Side-chain requirements of a minibinder against a bacterial excisionase

Target sequence: MTNLALVNLDDLKVLMSEQAIPNEVWGTKQVADFLRISISTCKKEAISGNIPAVKVGAEWKFSSIALFEHVVRRKLKS

Starting binder sequence: DNDNLPPDERLKRAIVEVLIRILRRFLEQVKKQPFSRRVLGSALRLADALEELSDSPEAQATVKRVRDAVAAQ

The target is a bacterial excisionase, and the 73-residue binder lies against it with two helices. Helix 1 covers a largely hydrophobic surface that includes target V7, L12, I21, F34, F68 and V71, while helix 2 runs along target D11, V14, L15 and E18. All structures and binding effects described here are computed, and none has been measured. Each variant is compared with the parent sequence, the best design up to that point, and its substitutions are carried forward only if it improves on that parent.

The first substitution, R38S, replaces a helix 2 arginine that rests against target V14. Predicted binding is essentially unchanged. The serine only grazes V14, which suggests that the long arginine side chain adds little here.

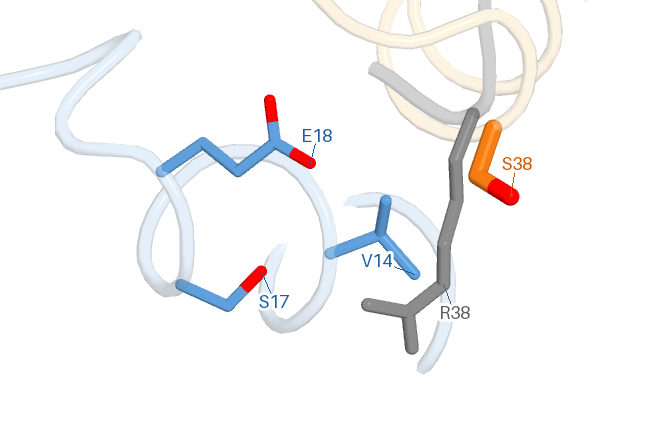
R38S beside target V14, S17 and E18, with the old side chain in gray, the new one in orange and target residues in blue. Dashes in these pictures mark polar contacts in a single prediction; the description keeps to bonds found in a majority of the models.

Further along helix 2, R45K alters an arginine that lies against target D11 and forms a salt bridge with it. The variant is expected to bind about as well as the parent. Lysine keeps the positive charge and still touches D11, but without the salt bridge, so that pairing appears dispensable.

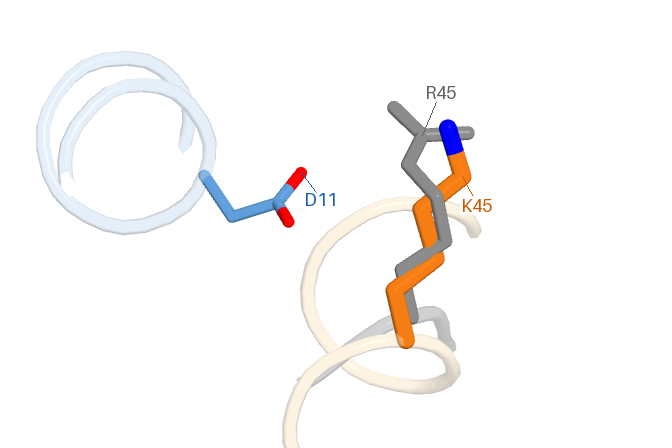
R45K beside target D11.

R45M exchanges the same partner of target D11 for an uncharged side chain. This is predicted neither to stabilize nor to destabilize the complex. Methionine stays in contact with D11, and the result implies that the position does not need a charge.

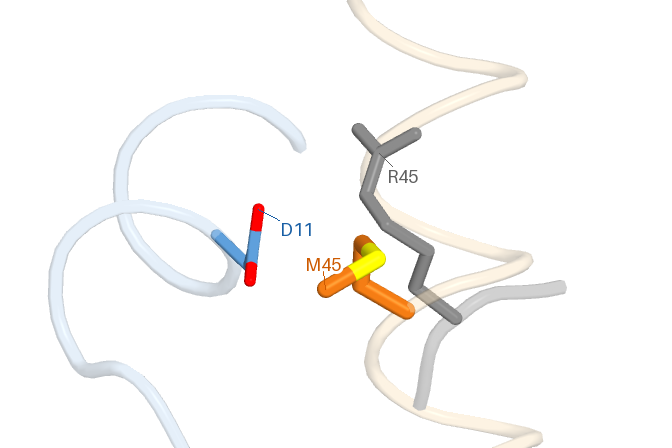
R45M beside target D11.

Binder L46, also on helix 2, sits against target D11 and L15, and L46I moves its branch point closer to the backbone. The result is a comparable predicted binder. Isoleucine reaches the same residues, presumably supplying a similar hydrophobic surface.

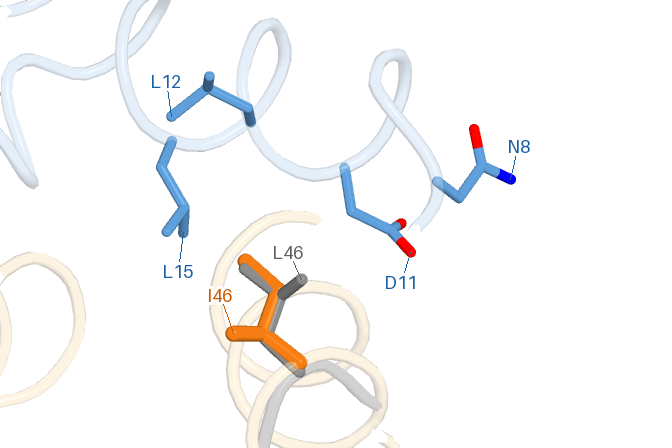
L46I among target N8, D11, L12 and L15.

The next variant combines E9D, at a helix 1 position with no persistent target contact, and R45A, which truncates the arginine paired with target D11. The predicted stability of the complex stays about level. Binder D9 makes no lasting contact either, and A45 hardly reaches D11. Together with the lysine and methionine variants, this suggests that position 45 needs neither length nor charge.

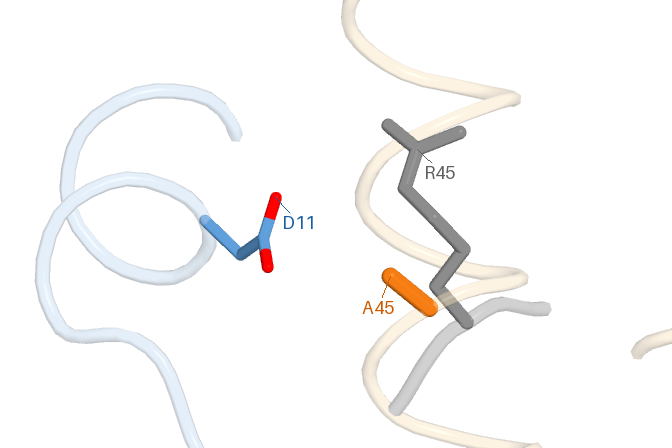
R45A beside target D11.

On helix 1, R21Y replaces an arginine that forms a salt bridge with target D33 and leans on target F34. The substitution is predicted to stabilize the complex greatly, and this variant becomes the parent sequence. Tyrosine gives up the salt bridge and lies against both F34 and F68 of the target. An aromatic ring probably suits these phenylalanines better than a flexible, charged side chain, because it covers nonpolar surface with less loss of freedom. Elsewhere, binder L11 and A14 gain contact with target V71 and binder D3 with target I37, while binder R25 loses its salt bridge to target E24.

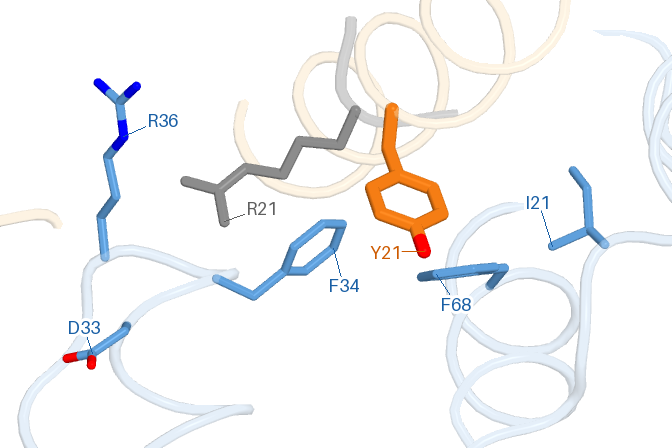
R21Y with target I21, D33, F34, R36 and F68.

In the binder's N-terminal loop, D3S changes an aspartate that touches target I37 and S38 and hydrogen bonds to S38 and T41. Binding is expected to be much the same as in the new parent. Serine retains hydrogen bonds to the S38 backbone and to T41, so a small polar group may be sufficient.

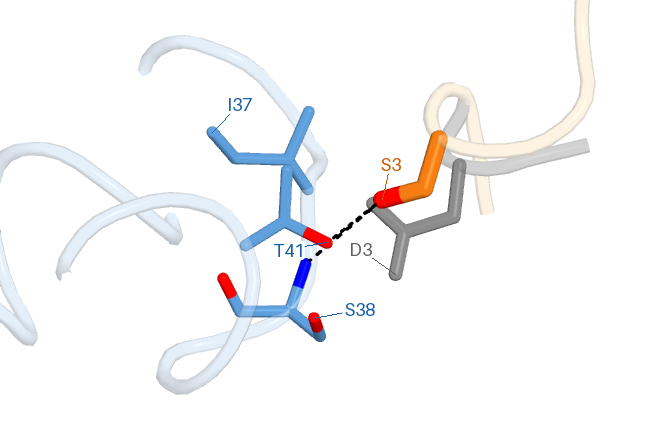
D3S beside target I37, S38 and T41.

V39A trims a helix 2 valine that contacts target E18. The variant is a better predicted binder and is carried forward. Alanine still touches E18, while binder F26 now meets target L15, and target Q19 gains contact with binder Q29 and a hydrogen bond from the backbone of binder I22. The smaller side chain may let this target helix settle closer, and alanine also favors a helical backbone more than valine does.

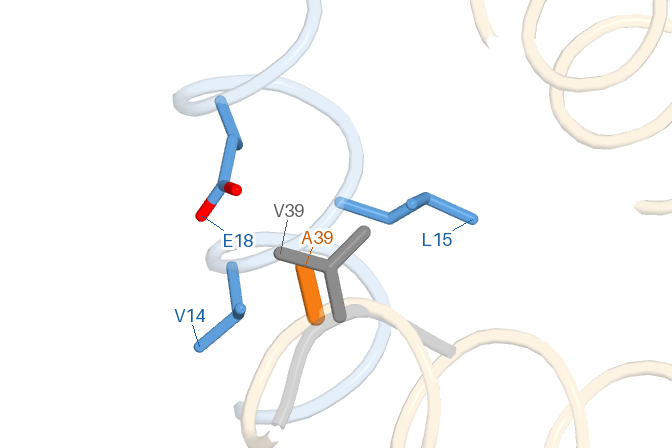
V39A beside target V14, L15 and E18.

S42H and R45Y are made together on helix 2. In the parent, binder S42 hydrogen bonds to target D11 and touches target V14, and binder R45 forms its salt bridge with D11. The pair is predicted to destabilize the complex severely. Histidine preserves the serine's contacts, and tyrosine touches target D11 and L6, with a hydrogen bond to the L6 backbone. However, binder F26, Q29 and Q33 lose interactions with target L15, Q19 and E18, respectively. Bulky rings on adjacent turns may prop the helices apart, although neither substitution is tested alone.

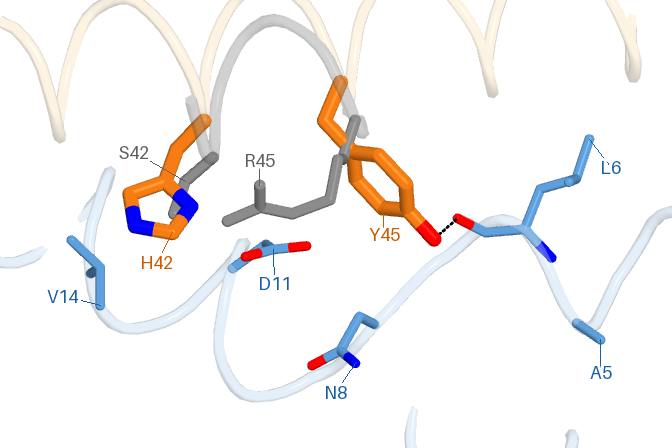
S42H and R45Y with target L6, N8, D11 and V14.

Near the end of helix 2, L53I replaces a leucine that only brushes target V7. The variant is expected to be neither a stronger nor a weaker binder. Isoleucine contacts target T2 and L4, but these additions near the target's N-terminus seem to be worth little.

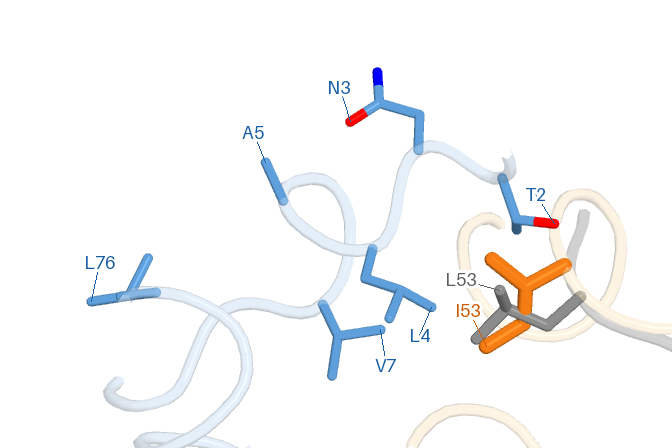
L53I near target T2, L4 and V7.

Two loop substitutions come together in D1N and Q33K. Binder D1 has only glancing contact with target R36, I37 and S38, while binder Q33 hydrogen bonds to the backbone of target E18. Expected to be a stronger binder, this variant becomes the parent sequence. Both new residues keep the contacts of the old ones, and binder Q29 gains a hydrogen bond to the backbone of target Q19. The contacts do little to explain the improvement, which cannot be assigned to either substitution.

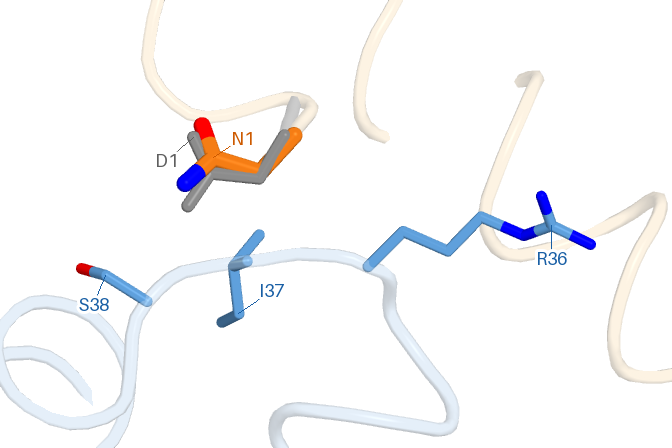
D1N beside target R36, I37 and S38.

K12F puts an aromatic ring in place of a helix 1 lysine that has no sustained contact with the target. It yields a poorer predicted binder. The phenylalanine does reach target L4 and L76, so the contacts do not account for the decline. One possibility is that this peripheral position is better served by a polar, helix-favoring residue.

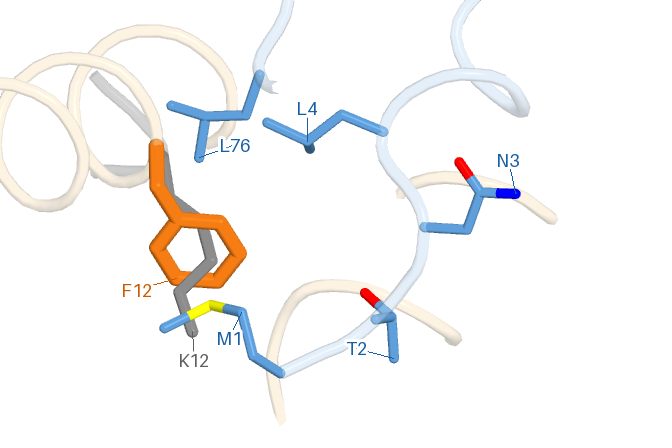
K12F near target L4 and L76.

Binder V18 lies in the middle of helix 1 against target F34, F68 and V71, and V18F enlarges it. The variant is expected to be a much weaker binder. The ring touches target W26, F34 and F68 but no longer V71, and the whole binder shifts. Binder N2 and D3 lose hydrogen bonds to the target backbone, and binder R13 comes close to the like charge of target R36. The likely cause is that a space that fits valine cannot hold phenylalanine without displacing the helix.

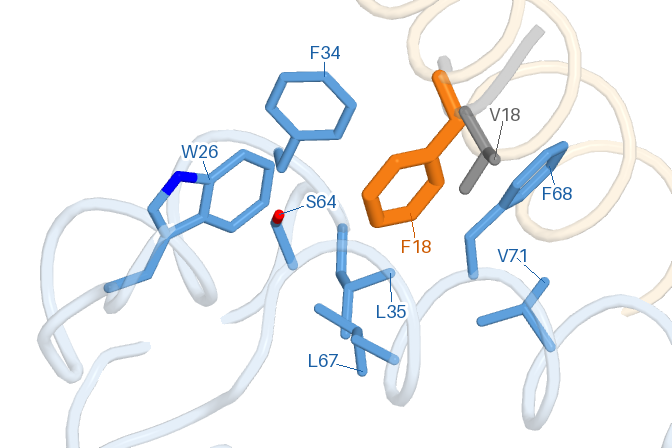
V18F among target W26, F34, F68 and V71.

At the neighboring binder position, E17W replaces a glutamate that touches target F34 and forms a salt bridge with target R36. This is predicted to destabilize the complex. Tryptophan reaches target W26, F34 and F68, but binder Y21 loses contact with F34 and binder V18 with target V71. The salt bridge disappears, and binder R13 again approaches R36. The large ring may compete for a surface that its neighbors already cover well.

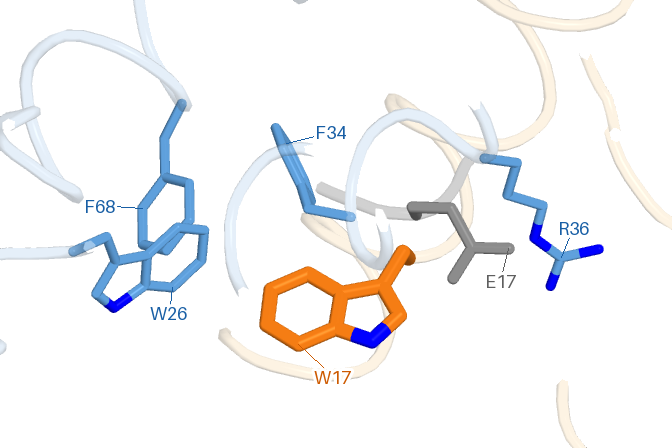
E17W with target W26, F34, R36 and F68.

F35L and R38K are introduced together. Binder F35, in the loop between the helices, lies across target L15, E18 and Q19, while binder R38 touches target V14. The combination is a poorer predicted binder. Lysine maintains the V14 contact, but leucine reaches only Q19, and hydrogen bonds from binder I22, Q29 and K33 to target Q19 and E18 are lost. Since position 38 tolerated serine, removal of the ring is the more plausible cause, though this variant does not separate the two.

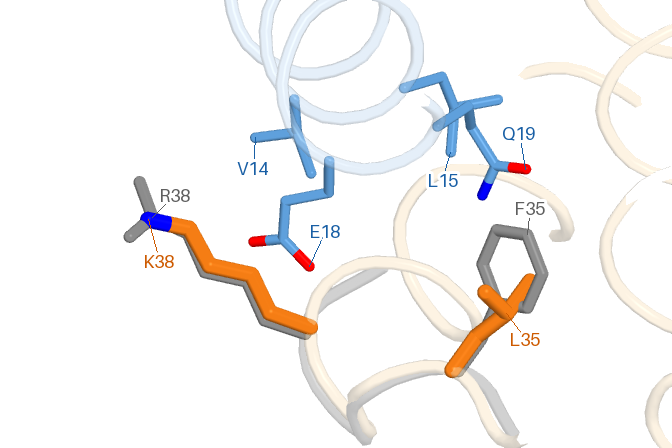
F35L and R38K beside target V14, L15, E18 and Q19.

E17S shortens the helix 1 glutamate that contacts target F34 and pairs with target R36. No appreciable change in stability is predicted. Serine lacks the salt bridge, but still touches F34 and hydrogen bonds to its backbone. The penalty for tryptophan at this position therefore probably reflects bulk more than lost charge.

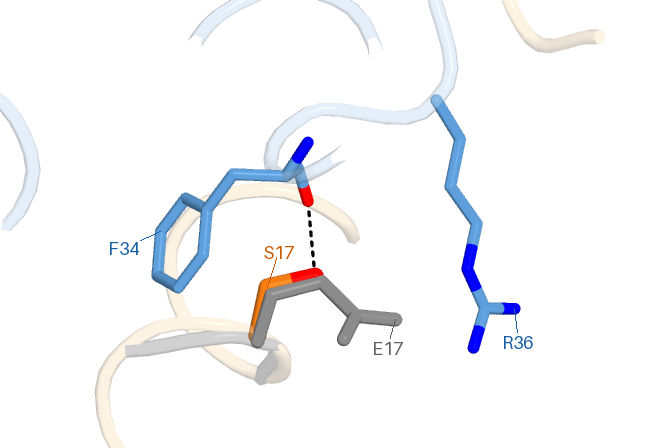
E17S beside target F34 and R36.

D8Q and I22L both fall on helix 1. Binder D8 is at the limit of contact with target L76 and K77, whereas binder I22 is nestled among target L12, L15, M16, I21 and F68. The variant is expected to bind on a par with the parent. Glutamine rests on L76 and K77 and hydrogen bonds to the K77 backbone, while leucine keeps L12, M16 and I21 but loses L15 and F68. Both substitutions may be neutral, or a gain may offset a loss.

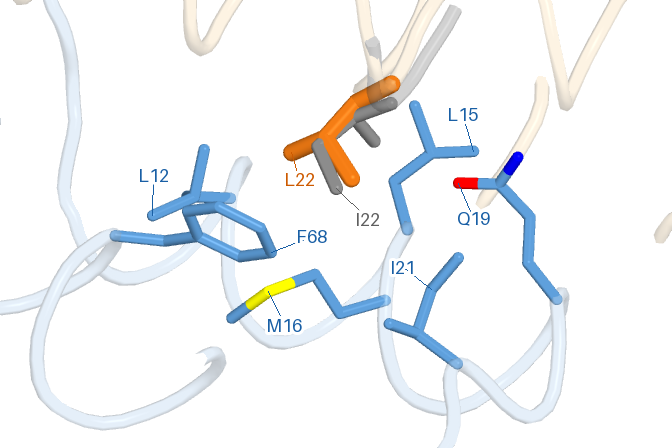
I22L among target L12, L15, M16, Q19, I21 and F68.

F35M places a flexible side chain at the loop position where phenylalanine covers target L15, E18 and Q19. A weaker binder is expected. Like leucine, methionine touches only Q19, and binder I22, Q29 and S36 lose hydrogen bonds to target Q19 and E18. The shared pattern suggests that the broad, rigid ring helps hold this region against the target.

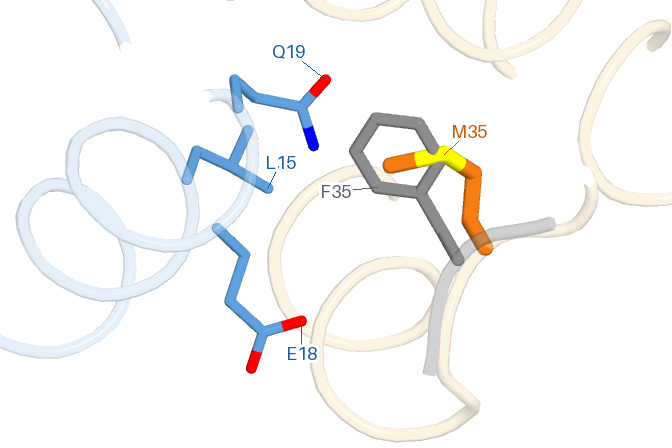
F35M beside target L15, E18 and Q19.

The best design overall carries D1N, R21Y, Q33K and V39A, and is a far better predicted binder than the starting sequence.

Final binder sequence: NNDNLPPDERLKRAIVEVLIYILRRFLEQVKKKPFSRRALGSALRLADALEELSDSPEAQATVKRVRDAVAAQ

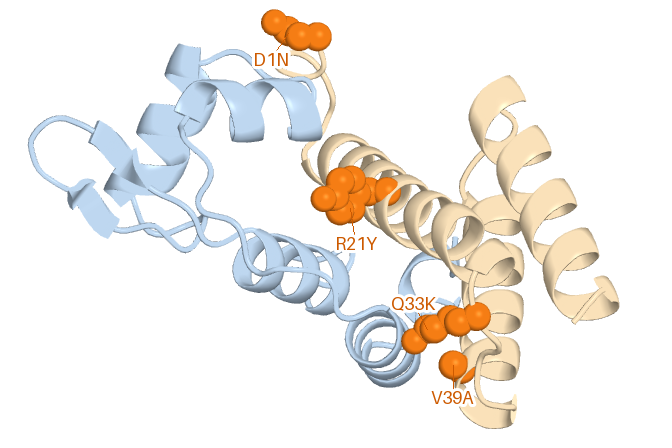
The final complex, with the target in pale blue, the binder in pale orange and the side chains that differ from the start as orange spheres.

The predictions favor a binder that covers this target's hydrophobic surface with side chains of closely matched size. On helix 1, that means an aromatic residue such as tyrosine at position 21 against target F34 and F68, a compact valine at 18 against F34, F68 and V71, and a branched aliphatic residue at 22 against target L12, M16 and I21. Along the target helix from D11 to Q19, they favor phenylalanine at binder position 35, a small alanine at 39, and leucine or isoleucine at 46. Binder N1 and K33 are favored as a pair.

The salt bridges at binder positions 17 and 45 appear optional, and serine is tolerated at 3, 17 and 38. The predictions disfavor large rings at binder positions 12, 17 and 18, rings at 42 and 45 together, and a nonaromatic replacement for F35. Across these variants, a new contact is seldom expected to help when it comes at the cost of the surrounding fit.